The target is small ribosomal subunit protein bS20 from Thermodesulfobacteriota.

Target sequence: MAYHKSALKRARQSKERRMRNMSSKSMAKTAVKAVVAAVEENKAPEAGEALKKAVSVLQKIAGKKVIHRKKASRKISRLTRRVNKLDSAKAAPAA

Starting minibinder: DDDDDDEEEEEKRAILREFAREIRISRRALRALGGDNSEEANRIFDQAEVVLDALEDGFIDAEEGALYLARFKRRMARLFKKLNQ

Backbone model:
Amino acid sequence: MAYHKSALKRARQSKERRMRNMSSKSMAKTAVKAVVAAVEENKAPEAGEALKKAVSVLQKIAGKKVIHRKKASRKISRLTRRVNKLDSAKAAPAA
Amino acid sequence: DDDDDDEEEEEKRAILREFAREIRISRRALRALGGDNSEEANRIFDQAEVVLDALEDGFIDAEEGALYLARFKRRMARLFKKLNQ
Repeated sequence: MAYHKSALKRARQSKERRMRNMSSKSMAKTAVKAVVAAVEENKAPEAGEALKKAVSVLQKIAGKKVIHRKKASRKISRLTRRVNKLDSAKAAPAA
Repeated sequence: DDDDDDEEEEEKRAILREFAREIRISRRALRALGGDNSEEANRIFDQAEVVLDALEDGFIDAEEGALYLARFKRRMARLFKKLNQ
């Protein structure tokens, strides 16, 4: 049985990375949930504010390589489109 | 290969499939009725699509997705009731 320093280092680093990824995923979930909740309640100003926060979080975790940059960009684009559509729909419904 | 991750992912996929199916069926049924409440229907669908996107992306869990799906079904049932009266 042979234990290598690099194998022990990788095991430790893998555990630390998993803990960090869970925290980053939790932050992203919280921020996106705020956007979803605001959209579900038809609250355009609150959805806009929540969107700004979610974009910041998604960009940050993409920089940490928790998610791929292209995936982060798509998620941001989809959320932005949905929030903008909410704002347009709220302004559009006349009597 | 964590069992918790696999079970959570499977639950999300099940809710995602049901949600997407309910949206598709509801769109078809409303189109058949002429779409007289298209703005209200579009709002309900837009709200559902943001939830579907969040489910697909893993930002909300299956439990929350199920609650939103139930809300979507109630909104659609209420709308269909109006159209059939």

All structures and binding effects described here are predicted by computation, and none has been measured.

The first variant of the binder is p.Ala54Ile + p.Asp57Gly + p.Glu64Tyr. Ala54 grazes target Val32 and Val36, Asp57 forms salt bridges with target Lys75 and Arg78, and Glu64 pairs with target Lys33. The predicted effect is strongly negative, so the starting design remains the current lead. No reliable binding arrangement emerges. Removing acids that face basic side chains is a plausible cause, although simultaneous swaps cannot be judged separately.

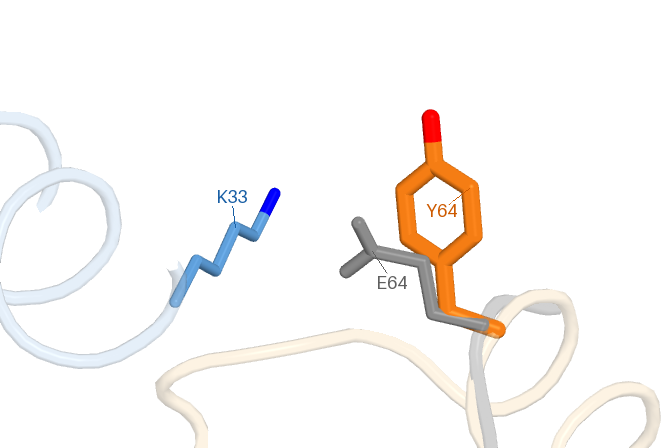
Swap p.Glu64Tyr near target Lys33, overlaid on the earlier pose, with the old side chain gray, the new one orange and target residues blue. Throughout, dashed lines are the polar contacts of just the one model drawn; the discussion ignores those that don't recur across predictions.

Next comes p.Val50Ala + p.Val51Phe + p.Asp53Tyr. Val50 rests against target Val39 and Arg82, Val51 meets target Glu40, and Asp53 bridges target Arg78 and Arg82. This combination is predicted to diminish binding sharply and is dropped. The binder cannot be placed with confidence, perhaps because alanine leaves a gap while the aromatic rings add bulk and cost a charge.

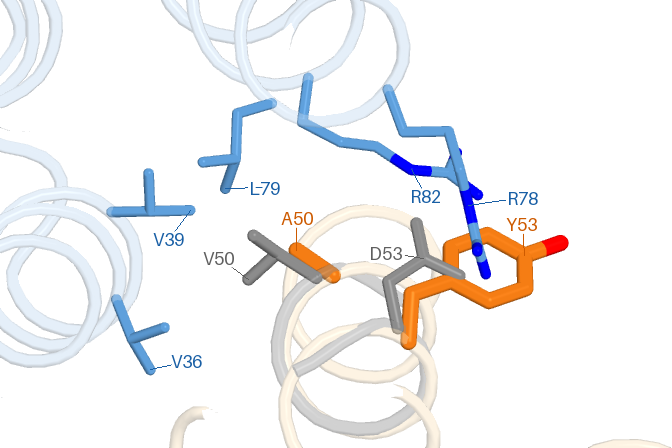
Swaps p.Val50Ala + p.Asp53Tyr on the earlier pose, with target Val39, Arg78 and Arg82.

In p.Asp46Lys + p.Glu49Asp + p.Arg71Val, the original residues form salt bridges with target Lys85, Arg82 and Glu40, respectively. The variant is predicted to be very damaging, and the current lead stands. There is no dependable complex to inspect, but Lys46 may repel target Lys85, and Val71 cannot pair with an acid.

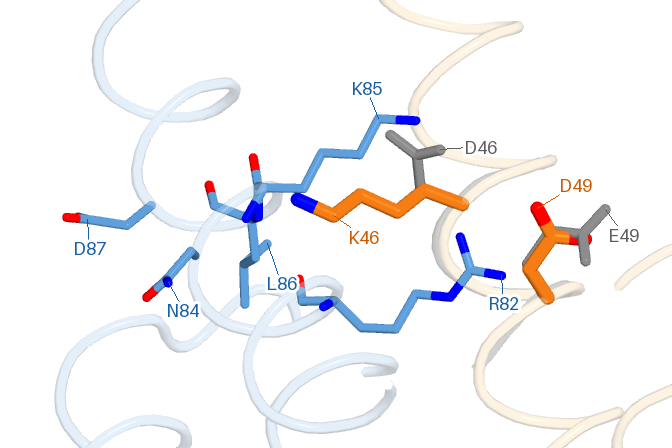
Swaps p.Asp46Lys + p.Glu49Asp on the earlier pose, near target Arg82 and Lys85.

Now consider p.Arg43His + p.Asp46Ile + p.Phe59Asp. Arg43 brushes target Asn42, Asp46 pairs with target Lys85, and the loop residue Phe59 lies against target Ala28, Val32, Leu58 and Lys75. The predicted effect is positive, and this variant becomes the current lead.

His43 hydrogen-bonds to target Asn42, and Ile46 contacts target Lys85 and Leu86. Asp59 still touches target Val32 and takes over the salt bridge to target Lys75 from binder Asp57. An acid may suit this basic neighborhood, while isoleucine can use the hydrocarbon part of a lysine, but no single swap can claim the gain.

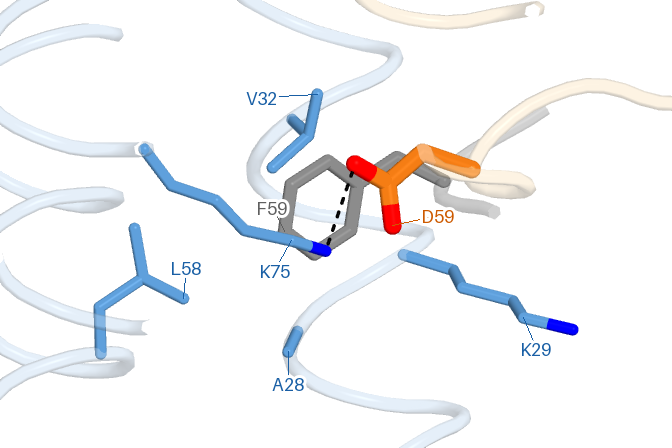
Swap p.Phe59Asp among target Ala28, Lys29, Val32, Leu58 and Lys75.

On this background, p.Glu49Ile + p.Asp53Glu + p.Glu64Gly alters the partners of target Arg82 (Glu49 and Asp53), Arg78 (Asp53) and Lys33 (Glu64). Predicted binding falls steeply, and the swaps are discarded. No trustworthy pose is found. Since position 53 stays acidic, the likelier causes are the lost charges at 49 and 64 and glycine's tendency to loosen helices.

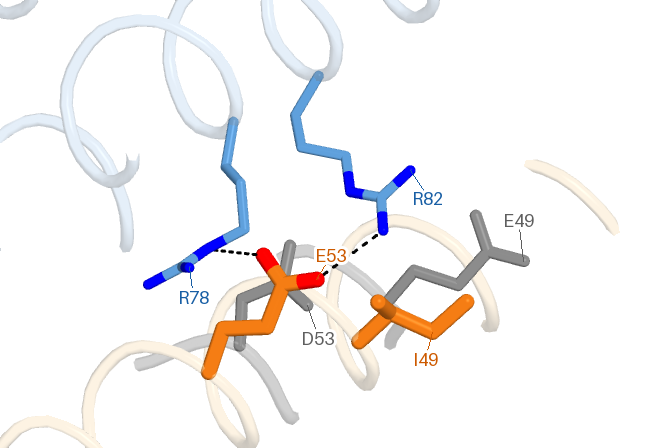
Swaps p.Glu49Ile + p.Asp53Glu beside target Arg78 and Arg82.

The next variant is p.Glu56Phe + p.Ile60Lys + p.Arg75Glu. Glu56 pairs with target Arg78, Ile60 leans on target Lys33, and binder Arg75 engages the side chain and backbone of target Glu40. The predicted effect is heavily negative, leaving the current lead unchanged. The new contacts are unresolved, but repulsion is plausible: lysine would face lysine, and glutamate would face glutamate.

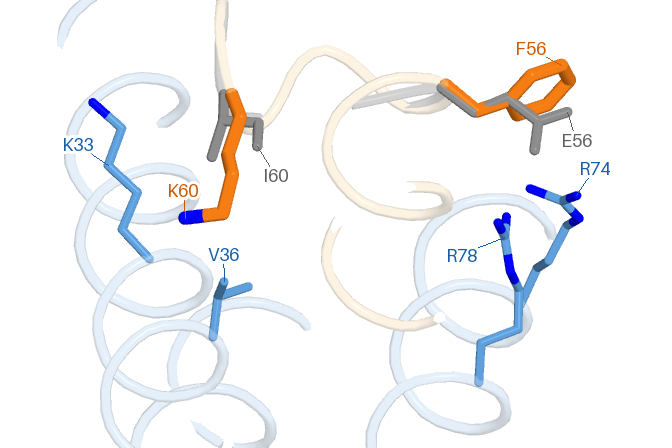
Swaps p.Glu56Phe + p.Ile60Lys on the earlier pose, with target Lys33, Arg74 and Arg78.

Before p.Glu39Ala + p.His43Phe + p.Val51Ala, binder Glu39 skims target Ala89 and Lys90, His43 hydrogen-bonds to target Asn42, and Val51 touches target Glu40. The swaps are predicted to be tolerated without benefit and are not kept. Ala39 meets target Pro93, Phe43 settles against target Leu86, Ala89 and Lys90, and Ala51 hardly reaches the target. New nonpolar contacts may offset those given up.

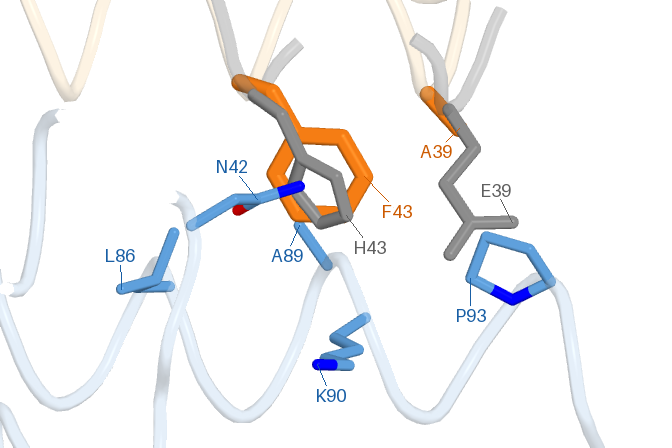
Swaps p.Glu39Ala + p.His43Phe with target Asn42, Leu86, Ala89, Lys90 and Pro93.

With p.Asp57Arg + p.Glu64Asp + p.Arg71Gln, the residues replaced form salt bridges to target Arg78, Lys33 and Glu40, in that order. The set is predicted to be severely damaging and is left behind. Its placement is uncertain. Arg57 would bring positive charge into a basic patch, while the shorter Asp64 and neutral Gln71 may weaken pairing elsewhere.

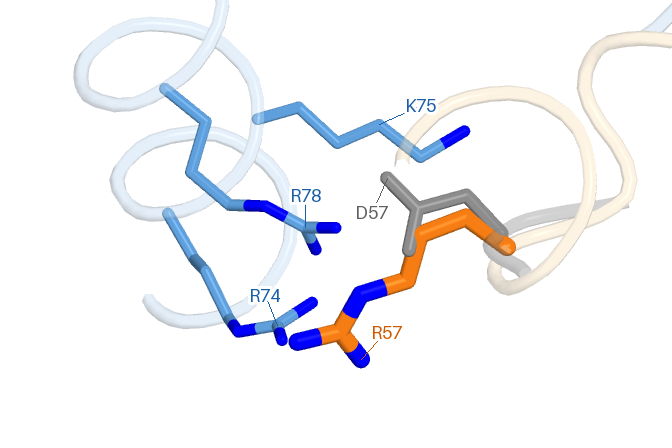
Swap p.Asp57Arg on the earlier pose, near target Arg74, Lys75 and Arg78.

In p.Asp3Ser + p.Ala29Thr + p.Gln47Val, Asp3 and Ala29 have no lasting target contact. Gln47 lies against target Val39 and Glu40 and hydrogen-bonds to the Val39 backbone. This variant is predicted to boost binding and takes over as the current lead.

Val47 keeps the packing, while Ser3 and Thr29 stay off the interface. Binder His43 gains a hydrogen bond to the target Val39 backbone and contact with target Glu40, which binder Arg75 releases. The compact valine may let His43 settle closer, though the other swaps could contribute indirectly.

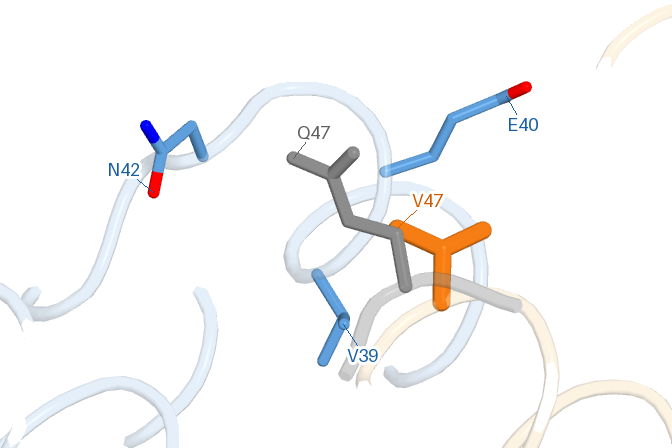
Swap p.Gln47Val beside target Val39, Glu40 and Asn42.

Of the residues changed in p.Gly35Arg + p.Ile60Leu + p.Arg75Lys, only Ile60 now touches the target steadily, at Lys33. The predicted effect is neutral, so the current lead stays. Leu60 preserves that contact, Arg35 finds no partner, and binder Lys75 pairs with target Glu40. An added salt bridge need not help, possibly because exposed charges are already well satisfied by water.

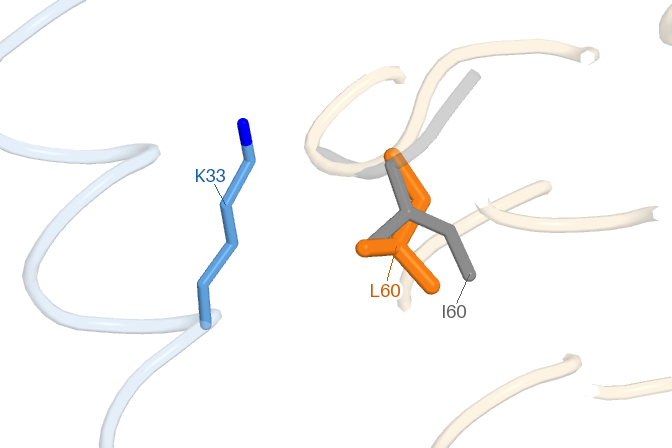
Swap p.Ile60Leu next to target Lys33.

The variant p.Ile15Val + p.Asn37Ala + p.Leu79Ala replaces binder residues that lack persistent target contacts. Predicted binding is essentially unchanged, and the swaps are not adopted. The smaller replacements also stay clear of the target, which probably explains the indifference.

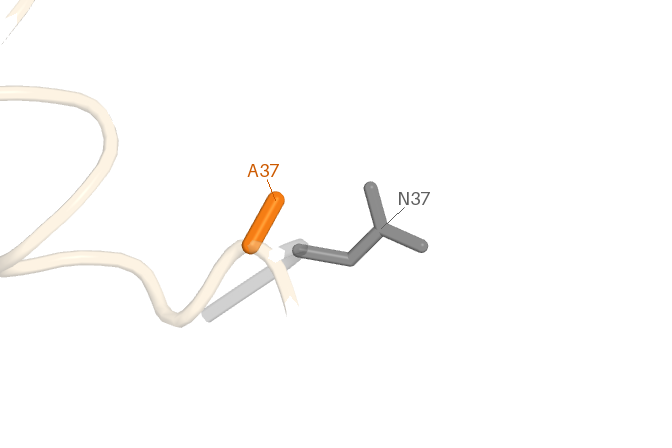
Swap p.Asn37Ala, with no target residue close enough to draw.

Next is p.Glu56Asp + p.Asp59Ser + p.Glu64Leu. Glu56 bridges target Arg74 and Arg78, Asp59 pairs with target Lys75 while touching Lys29 and Val32, and Glu64 pairs with target Lys33. The predicted effect is negative, and the current lead is retained.

Asp56 holds only target Arg78, Ser59 only target Val32, and Leu64 touches target Lys33 without a charge to offer. Binder Asp57 also loses its salt bridge, and Ile60 its packing. A thinner network of charge pairs is the likely explanation.

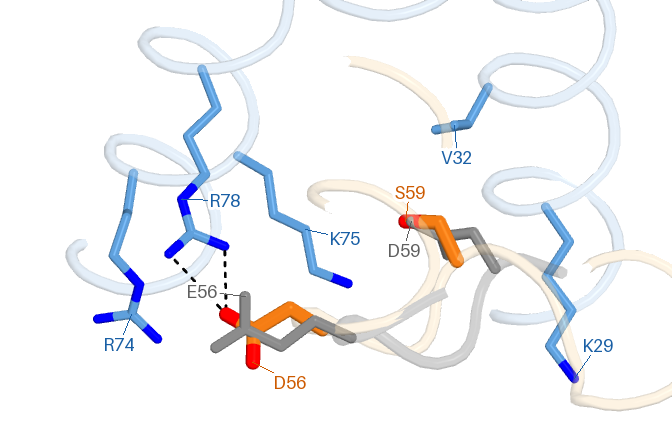
Swaps p.Glu56Asp + p.Asp59Ser with target Val32, Arg74, Lys75 and Arg78.

For p.Ile46Val + p.Glu49Asp + p.Ile60Leu, the existing partners are target Lys85 for Ile46, target Arg82 and Lys85 for Glu49, and target Lys33 for Ile60. The variant is predicted to be tolerated but does not displace the current lead. Val46 and Leu60 keep their partners, Asp49 retains only target Arg82, and His43 loses its packing against target Glu40. Preserving each side chain's character seems sufficient here.

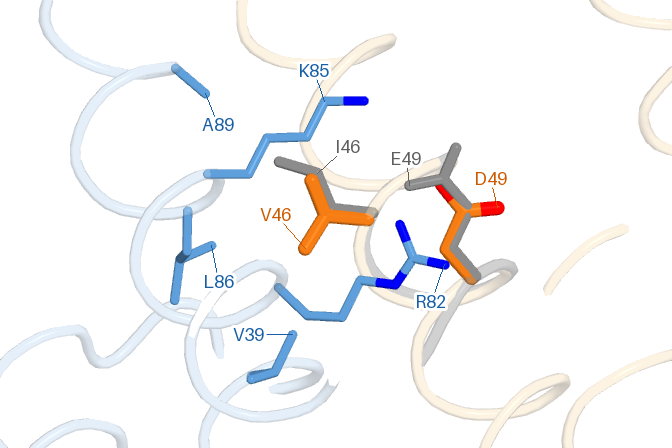
Swaps p.Ile46Val + p.Glu49Asp near target Arg82, Lys85 and Leu86.

Then comes p.His43Asp + p.Ile46Glu + p.Val47Tyr. His43 hydrogen-bonds to the backbone of target Val39 and Glu40, Val47 sits against those same residues, and Ile46 meets target Lys85. The swaps are predicted to diminish binding greatly and are rejected. No convincing complex forms in the model. Asp43 may repel target Glu40, and tyrosine may be too large for position 47.

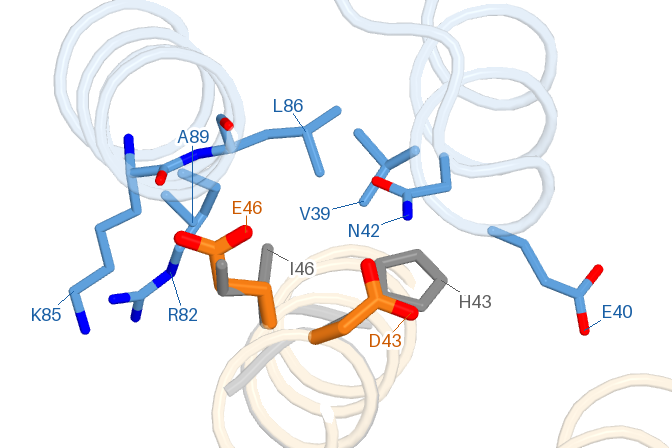
Swaps p.His43Asp + p.Ile46Glu on the earlier pose, with target Val39, Glu40, Asn42 and Lys85.

In p.His43Ile + p.Asp59Gln + p.Glu64Asp, the outgoing histidine bonds to the target backbone, while the acids pair with target Lys75 and Lys33. A large negative effect is predicted, and the current lead holds.

The binder shifts position. Ile43 contacts target Val39, Glu40, Asn42 and Leu86, Gln59 meets target Ala28, and Asp64 switches to target Lys29. Despite some new contacts elsewhere, Val50 leaves target Val39 and Glu56 loses target Arg78. Altering polar anchors at both ends of the interface may let the binder slip.

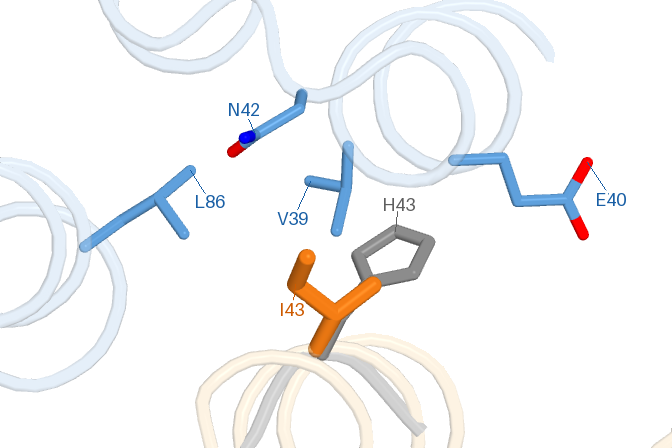
Swap p.His43Ile with target Val39, Glu40, Asn42 and Leu86, the old binder overlaid on the new pose.

The variant p.Ile46Val + p.Val47Ala + p.Asp53Glu changes the residues facing target Lys85 (Ile46), Val39 and Glu40 (Val47), and Arg78 and Arg82 (Asp53). Its predicted effect is negligible, and it is not carried forward. Those partners persist, and Val46 adds target Arg82. Gains elsewhere, including a hydrogen bond from binder Asn42 to the target Lys85 backbone, may balance losses such as Glu49's salt bridge to that lysine.

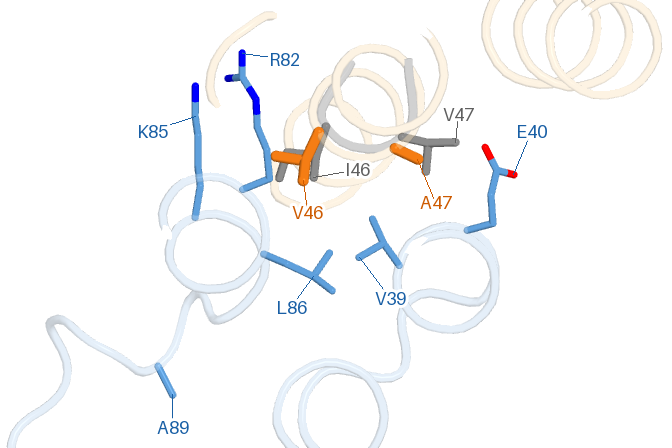
Swaps p.Ile46Val + p.Val47Ala near target Val39, Glu40, Arg82 and Lys85.

The best design overall carries p.Asp3Ser + p.Ala29Thr + p.Arg43His + p.Asp46Ile + p.Gln47Val + p.Phe59Asp. It is predicted to bind far better than the starting design, through a confidently modelled interface.

Final sequence: DDSDDDEEEEEKRAILREFAREIRISRRTLRALGGDNSEEANHIFIVAEVVLDALEDGDIDAEEGALYLARFKRRMARLFKKLNQ

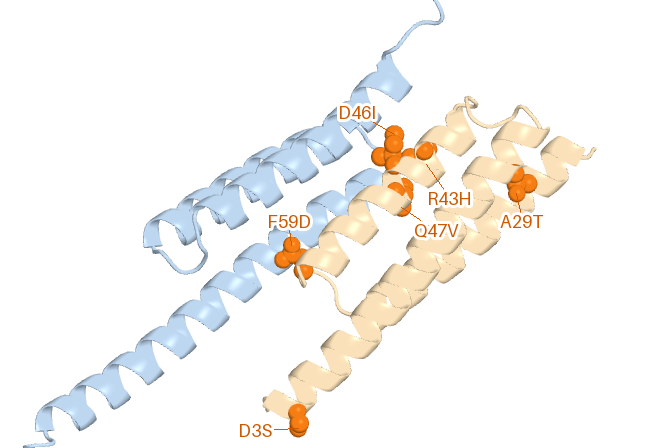
The final complex, with the target pale blue, the binder pale orange and side chains that differ from the start as orange spheres.

The predictions favor an acidic binder face matched to the target's basic helices. Glu49, Asp53, Glu56 and Asp57 on the binder's second helix serve target Arg74, Arg78, Arg82 and Lys85. Asp59 in the following loop pairs with target Lys75, while Glu64 and Arg71 on the third helix pair with target Lys33 and Glu40. Either acid appears acceptable at 49 and 53, whereas every variant replacing Glu64 or Arg71 fares worse, always alongside other swaps.

Around target Val36, Val39 and Glu40, the favored design uses His43 for backbone hydrogen bonds, a small nonpolar residue at 47, and Val50 and the untested Tyr68 for packing. Aliphatic side chains suit binder positions 46 and 60, against target lysines. The predictions argue against stripping out the interface acids, setting like charges face to face, and combinations that put bulky aromatics at binder positions 47, 51 or 53.